# Reading a minibinder's interface with dihydroneopterin aldolase

The starting design is an 86-residue minibinder that lays its first helix against a largely helical patch of dihydroneopterin aldolase from Rhodobacterales. All structures and effects on binding here are computational predictions, not measurements.

Target: MPSAGLSLRTRVFVEGLEVQALIGVLGHEQGKAQPLLLDVELEVTSPSSDDLSQALDYRAVAQIAQELAARQTGLVEIFAQRLAVRLMGSALVHSVRVRLRKPDALAQGTAGTEVTLSRS

Starting design: DNKAIILDIVVRTQDGNLLEEVHEEYPNEPDGVDDTMIKLYQEQSEYGPDAVYEVTITVIDDNGVDTRTFSSSELEDAPAFLNSLL

Computed backbone of the complex, before any changes:
């Protein structure tokens, strides 16, 4: 029986995550780490009890990002997509939004990408 | 080394008309697992929930060959299988 207009939605976020990533398609970028700035937002199944097994461990976001950063990737879009699909691997995750900035991509300003995946 | 993940997807309408056949090979490494999942999600996004999917994933490693087929009712098991390789 639904409650009178109440719904519970739970989001987990990691903001301002910096990783040193092997990223870029240009020759001088190969083998050379660059900063990527990540903001990640996850819509998750709400914990039903105060139990660690009921919750997404947000530390996994940083761990996965660091694992991806250690391997050479060309496109920032692909880095963001890989991070998103890894996070969607948890059954607790219903949607993920990855916003990625590459501060050294331009002489001035910041370029980046944003990827969203959702279960339907 | 002959280590690979082979992704085969057949997409049909509900009355059986072929929409697309996909055959992709990826390295059997974490990046390849991720890229397989990306392609799987891209196909589902393109054709939607009303299409009929048959997904076959073949994993080749030093121990041999493991082939799994997932029908439309089992599609959620395909990403779960891929994640188990990580």
């Amino acid at each position: 029986m639904p409650s009178a207009g109440l719904s519970l939605r739970t989001r987990v976020f990691v903001e301002g995550l910096e990783v040193q990533a092997l990223i870029g398609v240009l020759g001088h970028e190969q083998g050379k780490a660059q900063p990527l700035l990540l903001d990640v937002e996850l819509e998750v199944t709400s914990p039903s009890s105060d139990d660690l097994s009921q919750a997404l461990d947000y530390r996994a976001v940083a761990q996965i990002a660091q694992e991806l950063a250690a391997r050479q990737t060309g496109l920032v879009e692909i880095f963001a997509q890989r991070l998103a699909v890894r996070l969607m691997g948890s059954a607790l995750v219903h949607s993920v939004r990855v916003r990625l900035r590459k501060p050294d991509a331009l002489a001035q300003g910041t370029a980046g990408t944003e990827v969203t995946l959702s279960r339907s | 080394d002959n280590k690979a993940i082979i992704l085969d997807i057949v997409v049909r309408t509900q009355d059986g008309n072929l929409l697309e056949e996909v055959h992709e090979e990826y390295p059997n490494e974490p990046d390849g697992v991720d890229d397989t999942m990306i392609k799987l999600y891209q196909e589902q996004s393109e054709y939607g929930p009303d299409a009929v999917y048959e997904v076959t994933i073949t994993v080749i490693d030093d121990n041999g060959v493991d082939t799994r087929t997932f029908s439309s009712s089992e599609l959620e098991d395909a990403p779960a299988f891929l994640n188990s390789l990580l």

On that helix, the binder's D31, D34 and D35 form salt bridges with a cluster of target arginines: R71, R82 and R86. The binder's M37, I38 and Y41 gather around target V85, and its last residue, L86, rests against target R86.

Each design applies swaps to the parent, the best design so far. Residues belong to the binder unless marked as the target's.

## 1. D31F + F70Y

Is D31F + F70Y a stronger binder than the starting design, or a weaker one?

Prediction: Much stronger, and it becomes the parent. F31 gives up salt bridges to target R71 and R82 but still lies against both, and reaches target L68. Covering this leucine and the arginines' carbon stems may outweigh charge pairing. Y70, on a strand, makes no steady contact, though neither swap is tested alone.

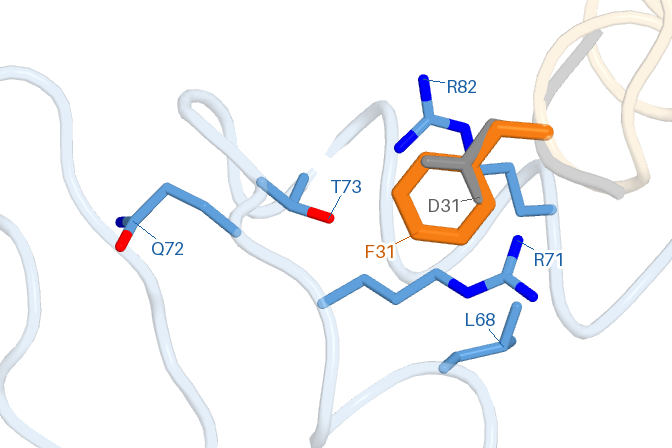
D31F near target L68, R71 and R82, with the old side chain gray, the new one orange and target residues blue. These views use one predicted model apiece and draw its polar contacts as dashes; only those that persist from model to model count as bonds in the text.

## 2. H23V + F31L

Should H23V + F31L be considered a downgrade from the parent?

Prediction: Yes, a downgrade. L31 touches both target arginines but loses target L68, suggesting that reach matters. Strand position 23 has no steady contact before or after, but could also contribute.

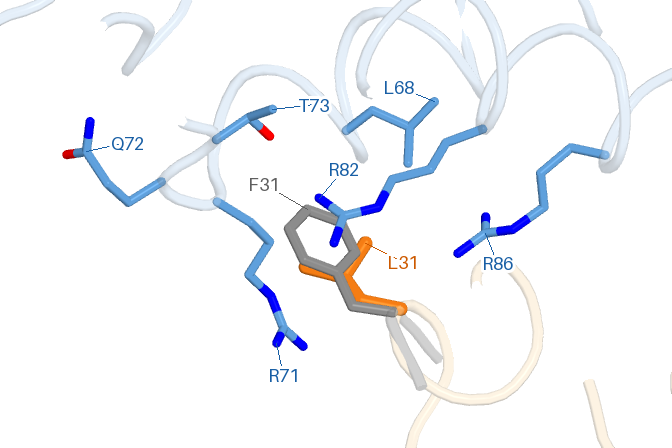
F31L near target L68, R71 and R82.

## 3. E29D

Could E29D weaken the interaction with the target?

Prediction: Yes, greatly. The swap shortens an acidic loop residue by one carbon, and the binder can no longer be placed reliably. E29 has no steady target contact in this parent, so its contacts do not explain the loss.

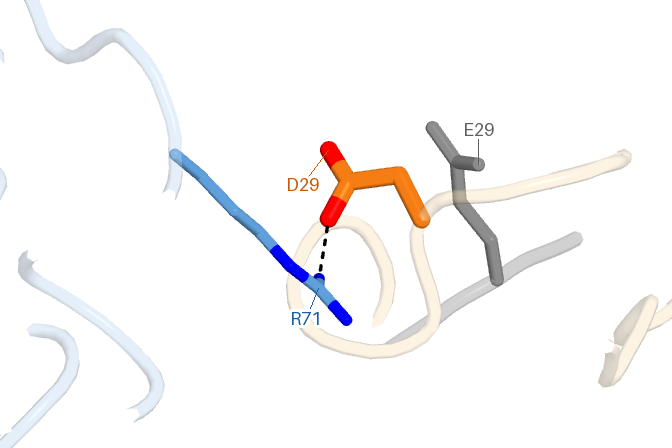
E29D near target R71.

## 4. D34Q + M37T

How does D34Q + M37T bind compared with the parent?

Prediction: Far more weakly, with no dependable binding arrangement. Glutamine lacks the charge that pairs D34 with target R86. Threonine is shorter than the methionine touching target V85 and suits helices less well. Either swap could be responsible.

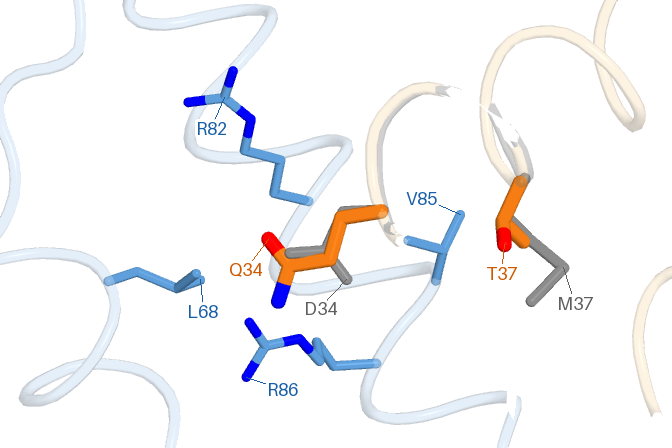
D34Q + M37T laid onto the parent's pose, near target R82, V85 and R86.

## 5. D35N

Does D35N make this a better binder?

Prediction: No, a much worse one, whose placement is uncertain. Asparagine is about the size of aspartate but cannot form its salt bridge with target R82, which points to a need for charge.

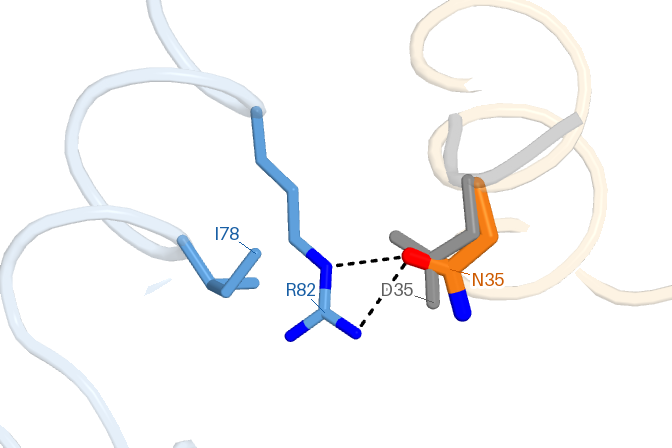
D35N near target I78 and R82.

## 6. E46K

Which better describes E46K: stronger than the parent, or weaker?

Prediction: Stronger, so the swap is carried forward. Neither side chain at this first-helix position steadily touches the target. Reversing the charge might ease repulsion within the acidic binder, but the contacts offer no explanation.

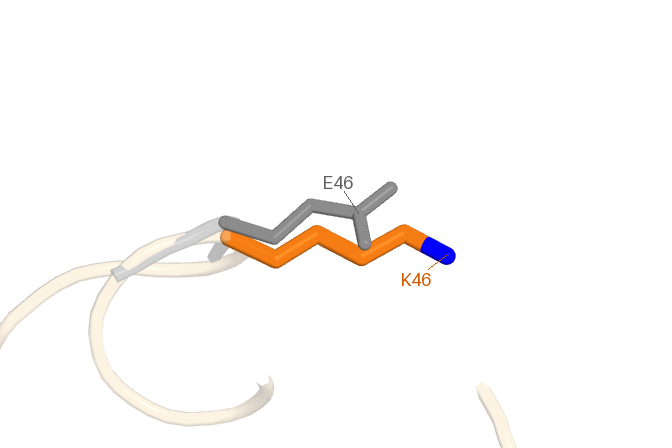
E46K, with no target residue close enough to draw.

## 7. D35S

Is D35S a step down from the parent?

Prediction: Yes, a steep one, leaving no convincing complex. Small, neutral serine cannot keep the salt bridge to target R82. As with asparagine, polarity alone seems insufficient.

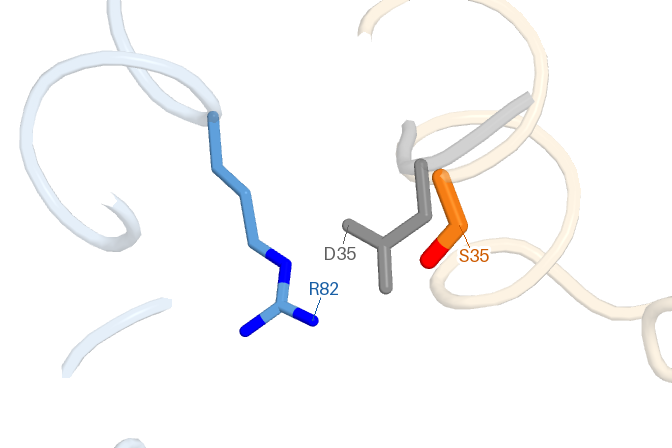
D35S near target R82.

## 8. N83H

Could N83H loosen the binder's hold?

Prediction: Unlikely; it should tighten it, and this design becomes the parent. In the second helix, N83 only grazes target G89. Histidine settles against that glycine and hydrogen-bonds to the backbone of target R86. A flat, polar ring plausibly suits a spot where glycine leaves the backbone accessible.

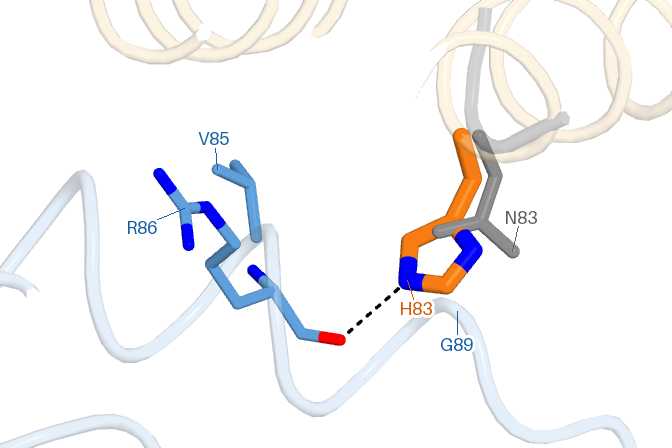
N83H near target V85, R86 and G89.

## 9. L86F

How tightly does L86F bind relative to the parent?

Prediction: Much less tightly. The terminal residue still touches target R86, but H83 loses its hydrogen bond to that arginine's backbone. The bulkier ring may shift this end of the binder.

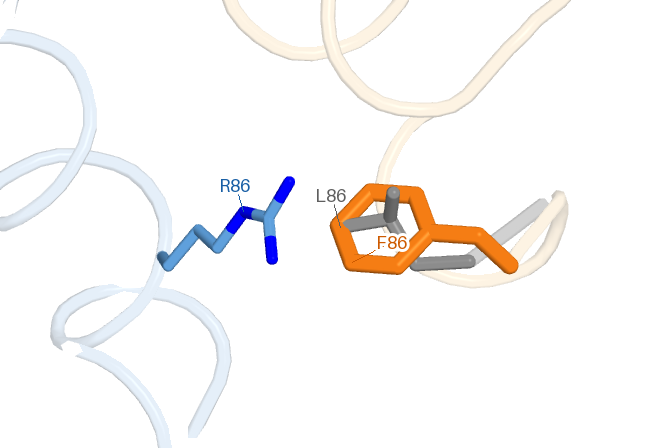
L86F near target R86.

## 10. I38L + H83F

Does I38L + H83F improve the binder?

Prediction: No, it is far worse. L38 keeps target Q81 but loses target R82 and V85. F83 touches target M88 and G89 but cannot make histidine's hydrogen bond.

Elsewhere, F31 and D34 lose packing against target R82, and a salt bridge that E29 makes to target R71 in this parent disappears. New polar contacts, from F31 and D35 to target R71 and from Q42 to target Q81, suggest a shifted helix. Neither swap can be blamed alone.

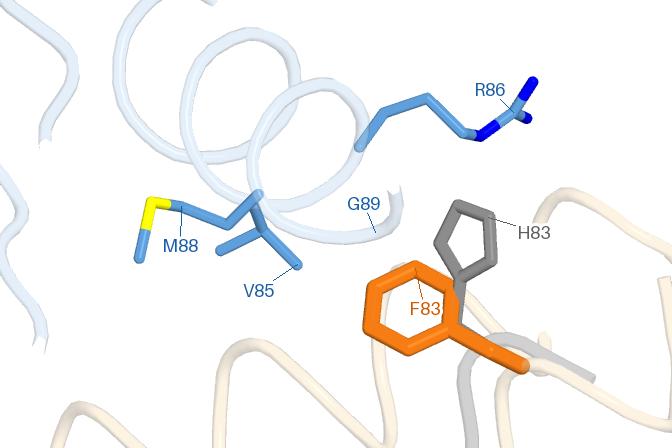
H83F near target R86, M88 and G89.

## 11. F31E + L86E

Is F31E + L86E stronger or weaker than the parent?

Prediction: Far weaker. E31 forms a salt bridge with target R71, and E86 with target R86, but both positions lose their packing and H83 loses its hydrogen bond. These arginines appear to need nonpolar cover as well as opposite charges.

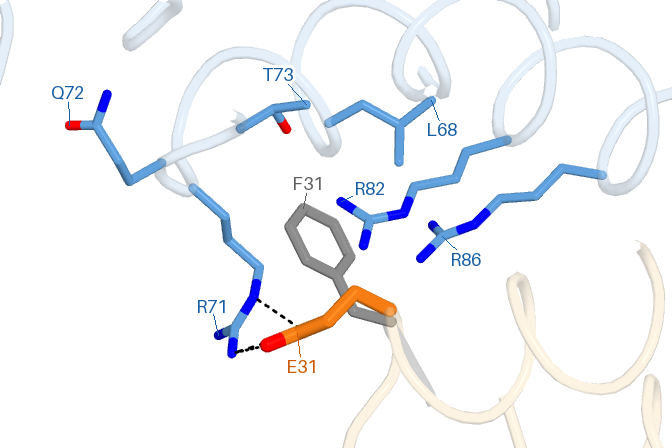
F31E near target L68, R71 and R82.

## 12. E29Q + D34L

Does E29Q + D34L count as a downgrade?

Prediction: Yes, a large one. Two salt bridges go, from E29 to target R71 and from D34 to target R86, along with the H83 hydrogen bond. L34 keeps its neighbours and adds target V85, apparently too little compensation.

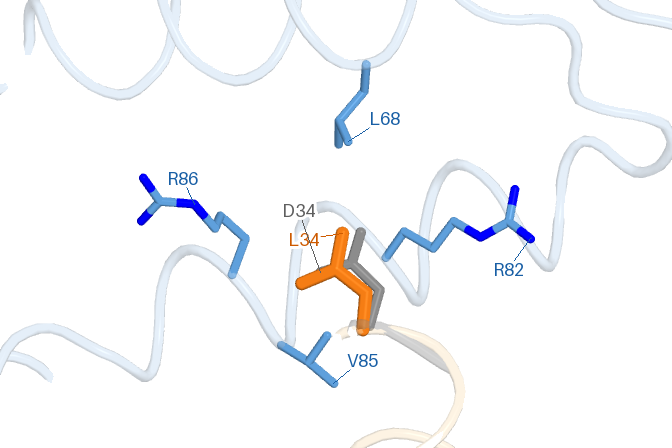
D34L near target R82, V85 and R86.

## 13. I38L + Y41F

Might I38L + Y41F weaken binding?

Prediction: Yes, severely, and no reliable pose emerges. In the parent, I38 touches target Q81, R82 and V85, while Y41 touches target V85 and L117. Moving a branch and removing a hydroxyl look conservative, but the fit may be exacting. Both designs containing I38L fare badly, though neither isolates it.

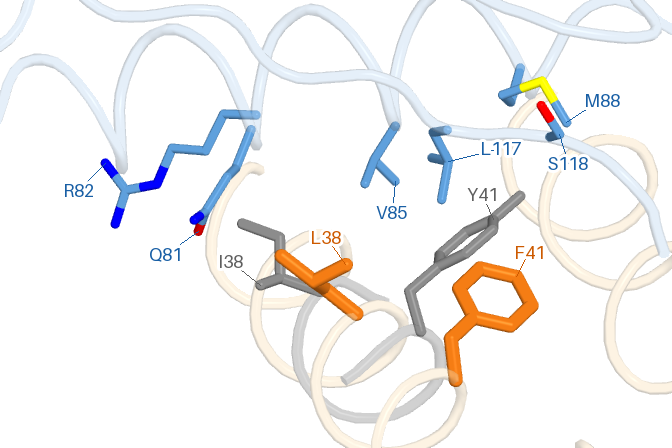
I38L + Y41F near target Q81, R82, V85 and L117.

## 14. D34P

How does D34P compare with the parent?

Prediction: It binds much more weakly. Proline still lies against target R82 and R86, but the salt bridge to the latter is gone, as is the H83 hydrogen bond. Proline may also distort the first helix, and a new contact between P30 and target R71 does not rescue the design.

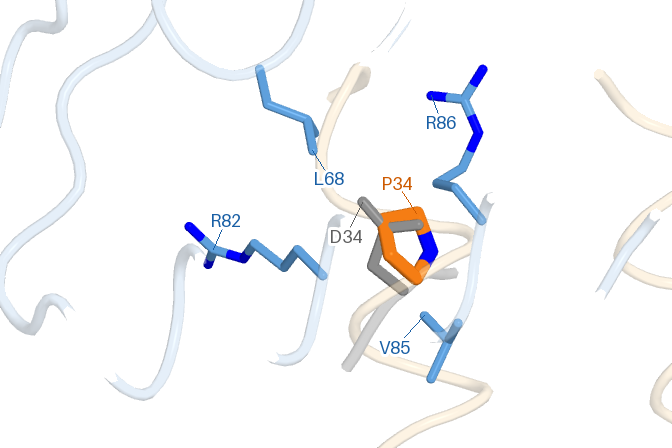
D34P near target R82, V85 and R86.

## 15. M37G

Does M37G yield a better binder?

Prediction: No, a far worse one. Without methionine's side chain, position 37 hardly reaches target V85, and the H83 hydrogen bond disappears. Glycine probably leaves a gap and loosens the helix.

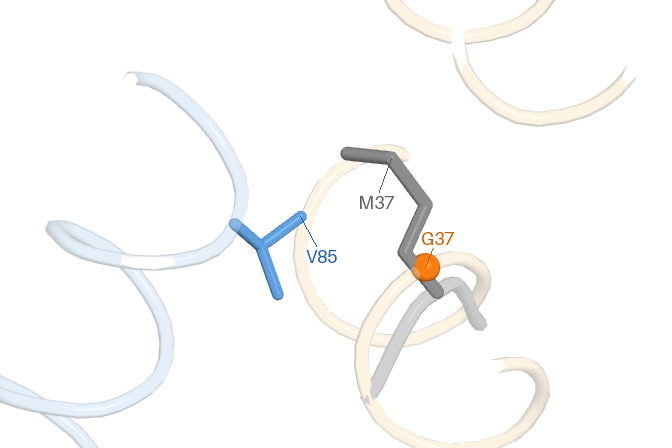
M37G near target V85.

## 16. F31Y

Which is F31Y: a stronger binder than the parent, or a weaker one?

Prediction: A much weaker one. Tyrosine keeps the ring's packing and adds hydrogen bonds to target T73 and the backbones of target L68 and R71. H83 switches its backbone bonding from target R86 to target V85 and G89. The contacts do not readily explain the loss; accommodating the hydroxyl may displace the binder.

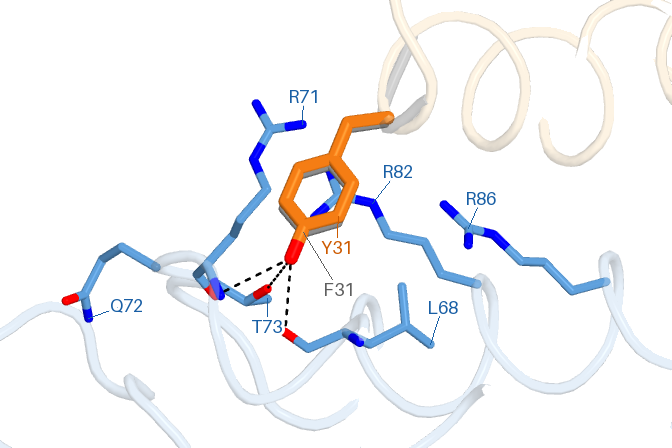
F31Y near target L68, R71, T73 and R82.

## 17. F31M

Should we call F31M a downgrade?

Prediction: Yes. Like leucine earlier, methionine touches target R71 and R82 but misses target L68. The H83 hydrogen bond is lost too. A flexible chain seems to fill this site less well than phenylalanine's flat ring.

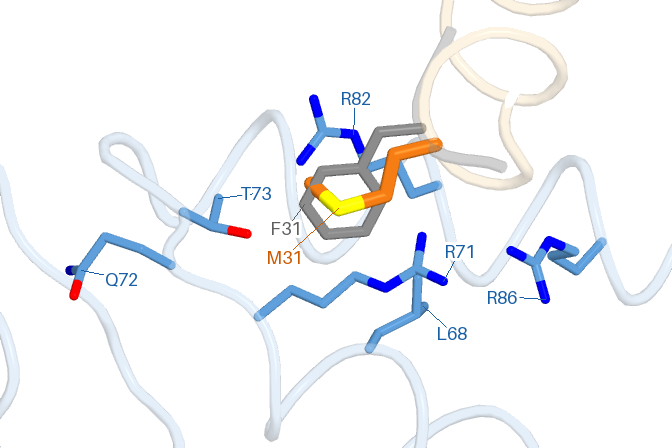
F31M near target L68, R71 and R82.

## 18. E76Y

Could E76Y weaken the interaction?

Prediction: Yes, it likely does. On the second helix, E76 only brushes target R119 and S120. Tyrosine leans on target R119, but H83 loses its hydrogen bond. The new contact may pull the helix away from a better position.

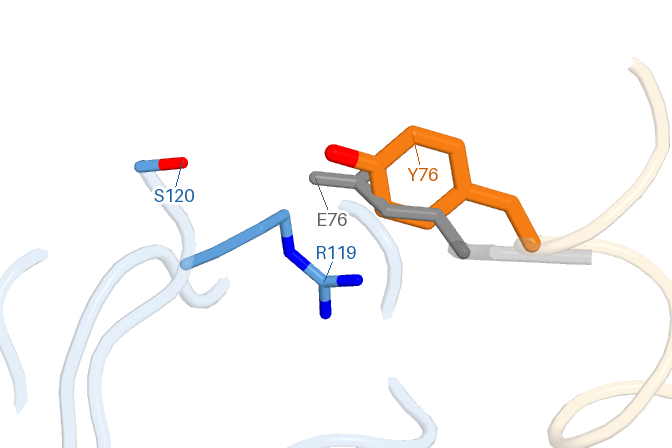
E76Y near target R119 and S120.

## What this target wants

The best design is design 8, carrying D31F + E46K + F70Y + N83H. It is predicted to bind far better than the start, with a confidently modelled interface.

Final design: DNKAIILDIVVRTQDGNLLEEVHEEYPNEPFGVDDTMIKLYQEQSKYGPDAVYEVTITVIDDNGVDTRTYSSSELEDAPAFLHSLL

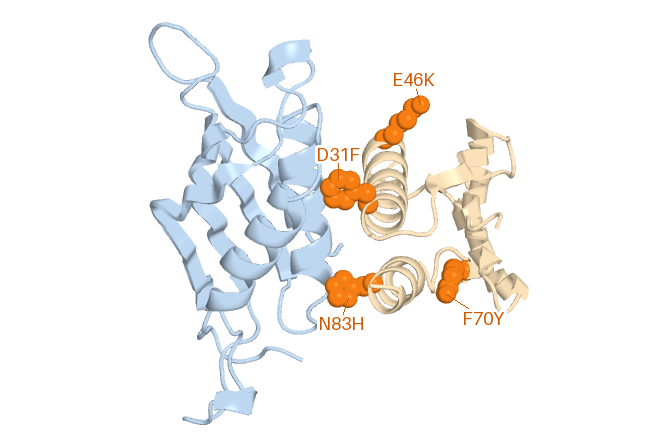
The final complex, with the target pale blue, the binder pale orange and side chains that differ from the start as orange spheres.

The predictions favor a binder that meets the target's arginines with both charge and nonpolar surface. Acids belong at E29, D34 and D35, facing target R71, R86 and R82 respectively. Position 31 favors phenylalanine, spanning target L68, R71 and R82, while M37, I38 and Y41 supply hydrophobic cover for target V85. Near the binder's end, H83 offers a ring that hydrogen-bonds to the backbone of target R86, and L86 rests against the same arginine. K46 helps without a steady contact.

The predictions disfavor neutralizing those acids, shortening E29, trading packing for extra salt bridges, placing proline or glycine at the helix's contact positions, and putting aromatic rings at 76 or 86. Even close substitutes at 31 fare worse, and added contacts alone do not ensure better predicted binding.